Scientist: The target is the flagellar protein FliT from Clostridium: MDLKTYLEEFRDITLDTIDAFKKEEYELGDKLLDKRRKTIGRIEEIEYTIEEFRALDGEFQLRDLNKELEYTIEKERQKIRKELDEINLRRNTNNGYNTQNKSVIFSRKI

The starting antibody Fv, with each chain numbered sequentially, is: VH: QVQLVQSGAEVKKPGASVKVSCKAFGYTEDLRLIHWVRQAPGQGLEWVGWINLYAGSTNYAQKFQGRVTMTRDTSISTAYMELSRLRSDDTAVYYCAREDYRKSALDIWGQGTMVTVSS VL: DIQMTQSPSSVSASVGDRVTIACRASESISNRLNWYQQRPGKAPQLLIYAASNLQSGVPSRFSGSGSGTDFTLTINSLQPEDFATYYCQQAYGASRTFGGGTKLEIK

Colleague: All the structures and binding outcomes here are computed predictions, not measurements.

Scientist: If heavy-chain Arg102Lys were made, would binding suffer?

Colleague: Yes, predicted binding suffers. This CDR-H3 substitution keeps the positive charge but trades a broad guanidinium group for a compact amine. Neither design can be placed reliably on FliT, so contacts cannot explain the decline.

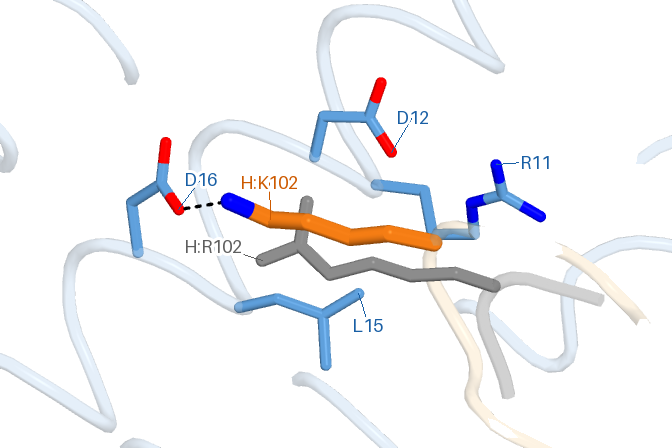
Heavy-chain Arg102Lys, with the old side chain in gray, the new in orange, and target Arg11, Asp12, Leu15 and Asp16 in blue. Only one of the repeated predictions is pictured each time, with dashes for its possible hydrogen bonds; the text counts only contacts that most of the models share.

Scientist: Would the starting design lose grip with heavy-chain Arg32Glu?

Colleague: Yes, its modelled grip loosens. The substitution reverses a charge in CDR-H1, but the binding geometry is too uncertain to say what that charge faces.

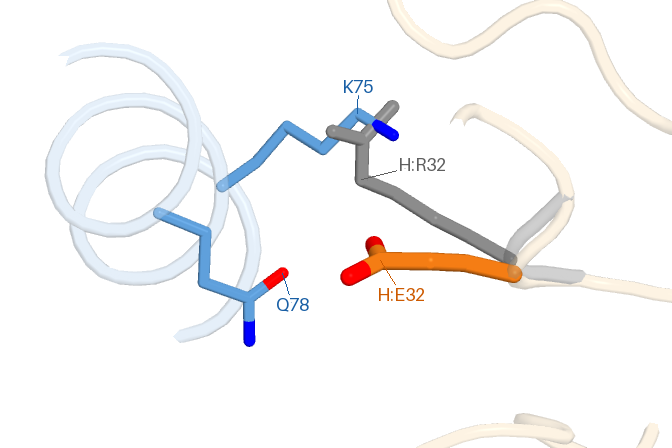
Heavy-chain Arg32Glu with target Lys75 and Gln78, the old binder overlaid on the new pose.

Scientist: Would heavy-chain Arg32Met be worth keeping?

Colleague: No, predicted binding declines. Methionine is long and flexible but uncharged, so length alone may not be enough here. There is still no dependable structure to check that against.

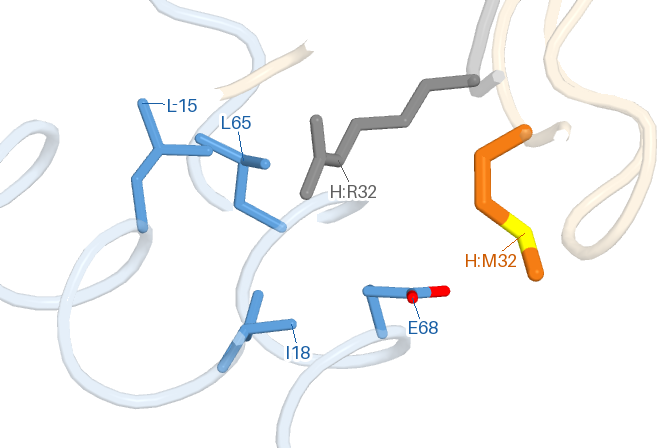
Heavy-chain Arg32Met with target Leu15, Ile18, Leu65 and Glu68.

Scientist: Is the heavy-chain Arg32Lys design predicted to be the better binder?

Colleague: No, it is predicted to be worse, and the starting design remains the current lead. Its placement is also unsettled, but since keeping the charge is not enough, arginine's shape or hydrogen bonding may matter.

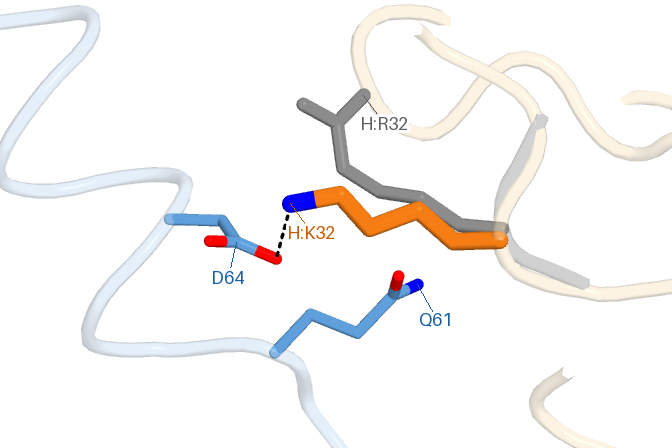
Heavy-chain Arg32Lys with target Gln61 and Asp64, the old binder overlaid on the new pose.

Scientist: If heavy-chain Ser104Tyr were made, would binding suffer?

Colleague: No, predicted binding improves greatly, and this becomes the current lead. The antibody now takes a well-defined position, with the new CDR-H3 tyrosine lying against target Arg11 and hydrogen bonding to it. A large ring with a polar tip plausibly provides an anchor that serine is too short to supply.

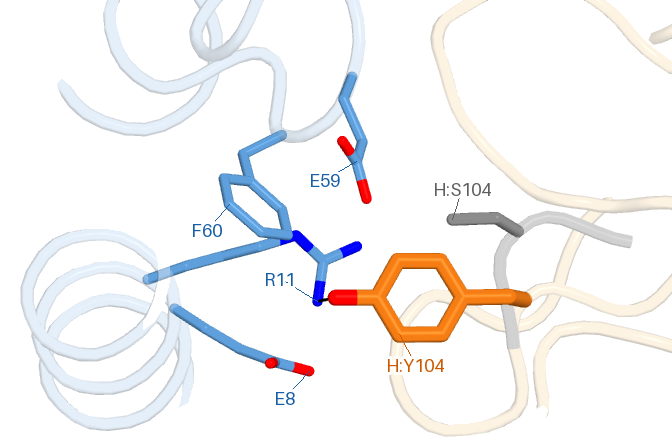
Heavy-chain Ser104Tyr with target Glu8, Arg11, Glu59 and Phe60.

Scientist: Would that lead lose grip with heavy-chain Arg32Asn?

Colleague: Yes, its predicted grip loosens sharply. The arginine forms a salt bridge with target Glu68 and rests against Leu65, although it sits near the target's positive Lys22. Asparagine only grazes Glu68. The salt bridge and packing appear to be worth much more than relief from that like charge.

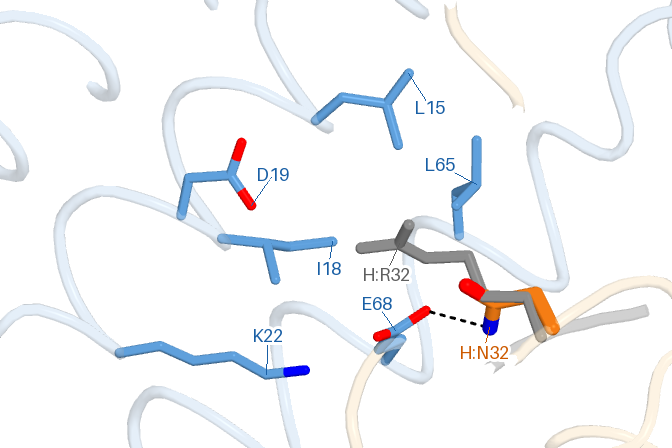
Heavy-chain Arg32Asn with target Leu15, Lys22, Leu65 and Glu68.

Scientist: If heavy-chain Leu33Asn were adopted, would it be worth keeping?

Colleague: Yes, predicted binding improves, so it joins Ser104Tyr in the current lead. Leucine at this CDR-H1 position hardly meets target Gln61, whereas asparagine hydrogen bonds to it. One amide is a natural partner for another. Heavy-chain Glu29 also gains a salt bridge with target Lys75, which may contribute.

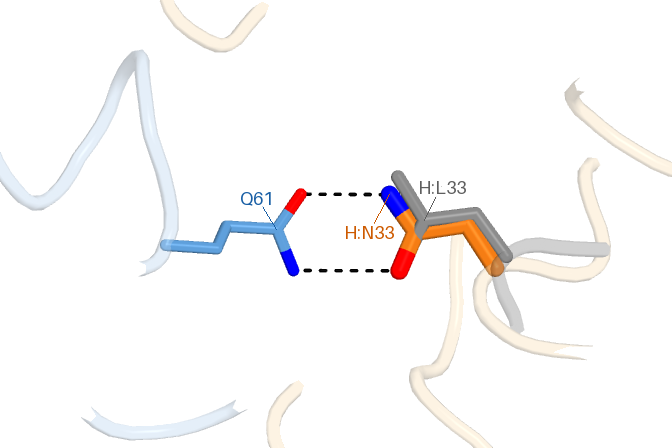
Heavy-chain Leu33Asn with target Gln61.

Scientist: Is a design with heavy-chain Trp50Lys and Ala55Asp predicted to be the better binder?

Colleague: No, it is predicted to be far worse. In the current lead, these CDR-H2 residues sit against the target, tryptophan on Gln61 and alanine on Asp64. With both replaced, the antibody no longer has a reliable placement. Losing the broad ring could hurt, as could putting an acid beside target Asp64, but their effects cannot be separated.

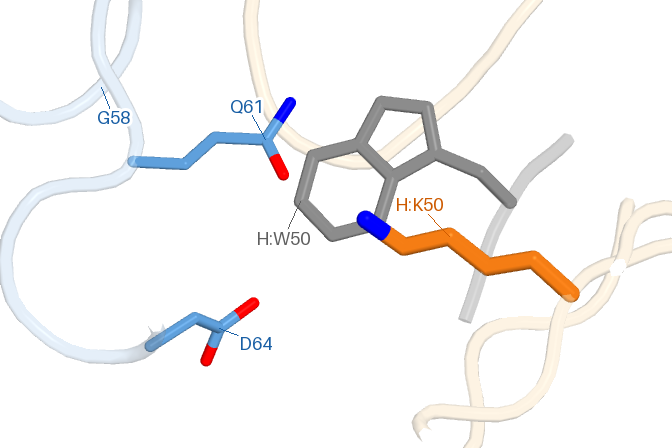
Heavy-chain Trp50Lys with target Gly58, Gln61 and Asp64.

Scientist: If heavy-chain Tyr27Leu and light-chain Arg32Trp were made together, would binding suffer?

Colleague: Yes, predicted binding suffers badly. In CDR-H1, tyrosine only brushes target Lys22, and leucine makes no lasting contact. In CDR-L1, arginine forms salt bridges with target Glu8 and Glu59, while tryptophan hydrogen bonds to Glu59 and leans on it and Phe60.

Contacts also shift elsewhere. Heavy-chain Asp30 loses its salt bridge with target Lys22, and heavy-chain Tyr101 lets go of target Arg11. Gains such as a salt bridge from heavy-chain Arg102 to target Asp12 apparently fail to compensate. Lost charge pairing is a plausible cause, though neither substitution can be blamed alone.

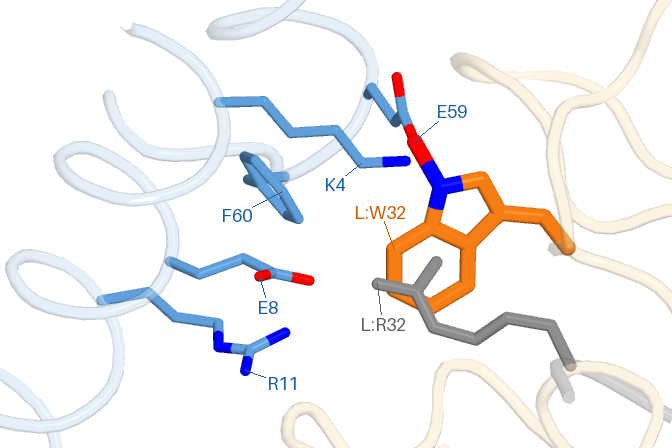
Light-chain Arg32Trp with target Lys4, Glu8, Arg11, Glu59 and Phe60.

Scientist: Would a design with heavy-chain Tyr54Phe and Tyr101Asp lose grip?

Colleague: No, its predicted grip tightens, and both enter the current lead. In CDR-H2, phenylalanine gives up tyrosine's hydrogen bond to target Lys22, keeps the packing against Glu68 and Tyr71, and adds Lys67. In CDR-H3, aspartate keeps the backbone hydrogen bond to target Arg11 and the contact with Leu15. It loses target Gln61 and Leu65, but replaces packing against Arg11 with a salt bridge.

Elsewhere, some packing shifts and the bridge from heavy-chain Glu29 to target Lys75 disappears. The new charge pair may outweigh the losses, but the gain belongs to the substitutions together.

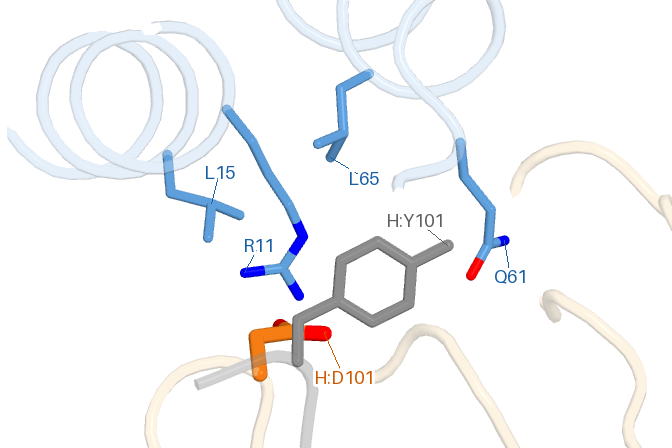
Heavy-chain Tyr101Asp with target Arg11, Leu15, Gln61 and Leu65.

Scientist: Would heavy-chain Arg102Glu be worth keeping?

Colleague: No, predicted binding falls steeply. Arginine lies against target Leu15 and forms salt bridges with Asp16 and Asp19. Glutamate finds no stable contact, probably because this acidic patch repels it.

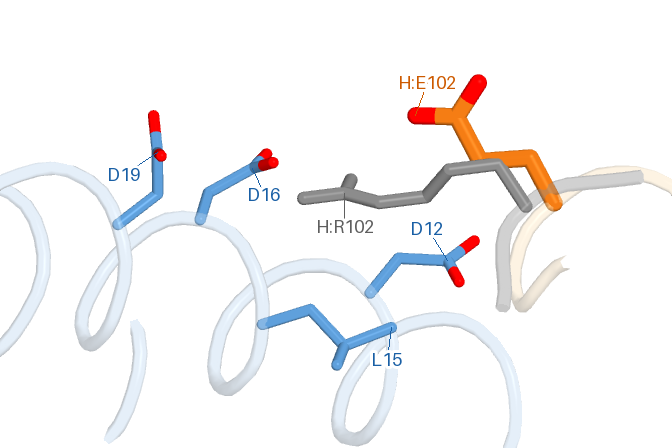
Heavy-chain Arg102Glu with target Asp12, Leu15, Asp16 and Asp19.

Scientist: Is the heavy-chain Tyr104Gln design predicted to be the better binder?

Colleague: No, it is predicted to be worse. In the current lead, tyrosine hydrogen bonds to target Glu8 and Arg11 and rests against Arg11. Glutamine bonds to target Arg11 and Glu59, and its packing moves to Glu59. Light-chain Tyr92 also loses its hydrogen bond to target Lys4, and heavy-chain Arg32 leaves target Leu15. Serine and glutamine can both hydrogen bond, so tyrosine's advantage likely involves its ring and reach.

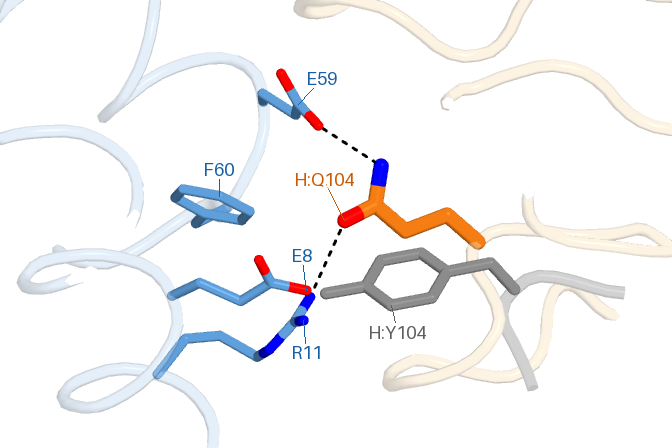
Heavy-chain Tyr104Gln with target Glu8, Arg11, Glu59 and Phe60.

Scientist: If light-chain Gly93Asn were made, would binding suffer?

Colleague: No, it is expected to hold about steady, and the current lead stays. Either residue at this CDR-L3 position only skims target Glu59. Light-chain Tyr92 gains a backbone hydrogen bond to target Lys4, while light-chain Arg32 loses its salt bridge with target Glu59. Those changes may cancel.

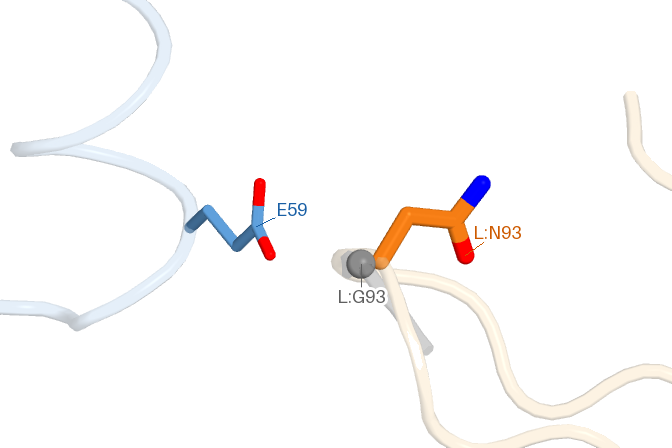
Light-chain Gly93Asn with target Glu59.

Scientist: If heavy-chain Arg102Lys were made in the current lead, would it lose grip?

Colleague: No, its predicted grip stays about the same, so arginine is retained. Lysine keeps the contact with target Leu15 and the salt bridge with Asp16, losing the bridge to Asp19 but touching Asp12. A long, positive side chain seems sufficient here. The same substitution is unfavorable in the starting design, so its effect appears to depend on the surrounding sequence.

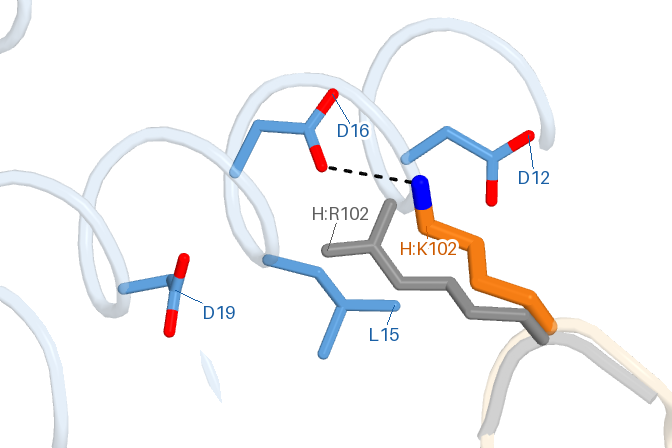
Heavy-chain Arg102Lys with target Asp12, Leu15, Asp16 and Asp19.

Scientist: Would heavy-chain Asn33Arg be worth keeping?

Colleague: No, predicted binding drops sharply. Arginine presses against target Gln61 without asparagine's hydrogen bond. Heavy-chain Arg102 switches a salt bridge from target Asp19 to Asp12, and heavy-chain Arg32 loses contact with target Leu15. Heavy-chain Tyr104 loses its bond to target Glu8 while gaining contact with Glu59 and Phe60. The larger, charged side chain seems to disturb the fit beyond its own position.

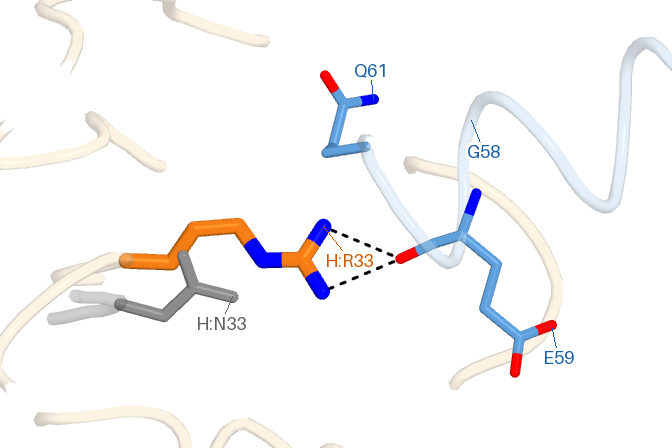
Heavy-chain Asn33Arg with target Gly58, Glu59 and Gln61.

Scientist: Is the light-chain Arg32Tyr design predicted to be the better binder?

Colleague: No, it is predicted to be worse. Salt bridges with target Glu8 and Glu59 give way to a hydrogen bond to Glu8, and heavy-chain Phe54 loses contact with target Lys67. A neutral hydroxyl is probably a poorer match for these acids than a positive charge.

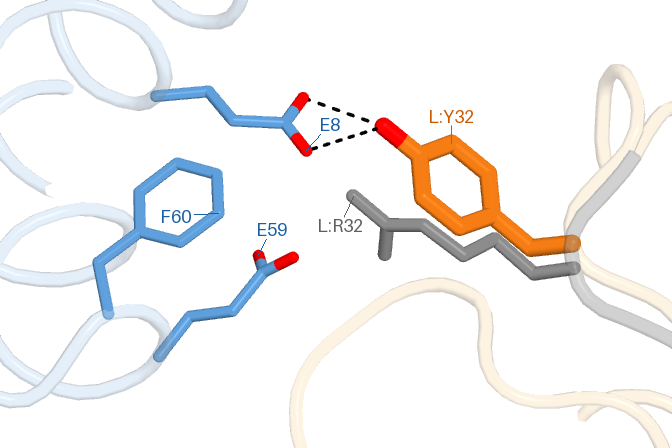
Light-chain Arg32Tyr with target Glu8, Glu59 and Phe60.

Scientist: Which design comes out best overall?

Colleague: The one carrying heavy-chain Leu33Asn, Tyr54Phe, Tyr101Asp and Ser104Tyr. It has a confidently modelled interface and is predicted to bind far better than the start. Its sequence is: VH: QVQLVQSGAEVKKPGASVKVSCKAFGYTEDLRNIHWVRQAPGQGLEWVGWINLFAGSTNYAQKFQGRVTMTRDTSISTAYMELSRLRSDDTAVYYCAREDDRKYALDIWGQGTMVTVSS VL: DIQMTQSPSSVSASVGDRVTIACRASESISNRLNWYQQRPGKAPQLLIYAASNLQSGVPSRFSGSGSGTDFTLTINSLQPEDFATYYCQQAYGASRTFGGGTKLEIK

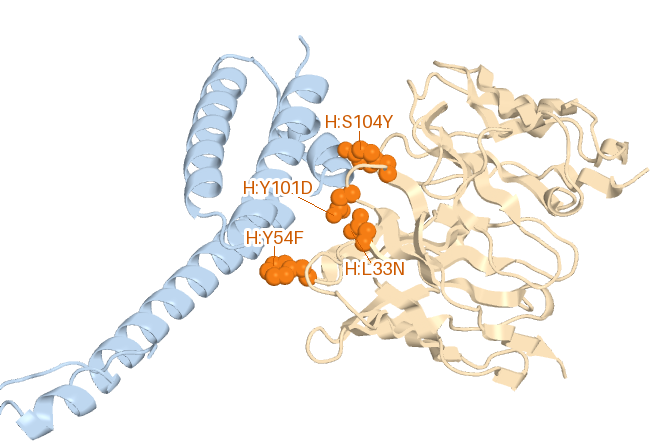
The whole final complex, with FliT in pale blue, the antibody in pale orange, and side chains that differ from the start as orange spheres.

Scientist: What does this target want from a binder?

Colleague: On this mostly helical surface, the predictions favor a tyrosine at heavy-chain 104, lying against target Arg11, and a small amide at heavy-chain 33 to hydrogen bond with target Gln61. They also favor long, positive side chains facing the target's acids: arginine at heavy-chain 32 for Glu68, arginine or lysine at heavy-chain 102 for the patch around Asp16, and arginine at light-chain 32 for Glu8 and Glu59.

On evidence from paired substitutions only, they favor heavy-chain Asp101 beside target Arg11 together with heavy-chain Phe54 against target Lys67, Glu68 and Tyr71, and retaining heavy-chain Trp50 and Ala55.

They argue against an acid at heavy-chain 102, leucine or arginine at heavy-chain 33, smaller polar residues at heavy-chain 104, and trading either chain's Arg32 for a neutral side chain.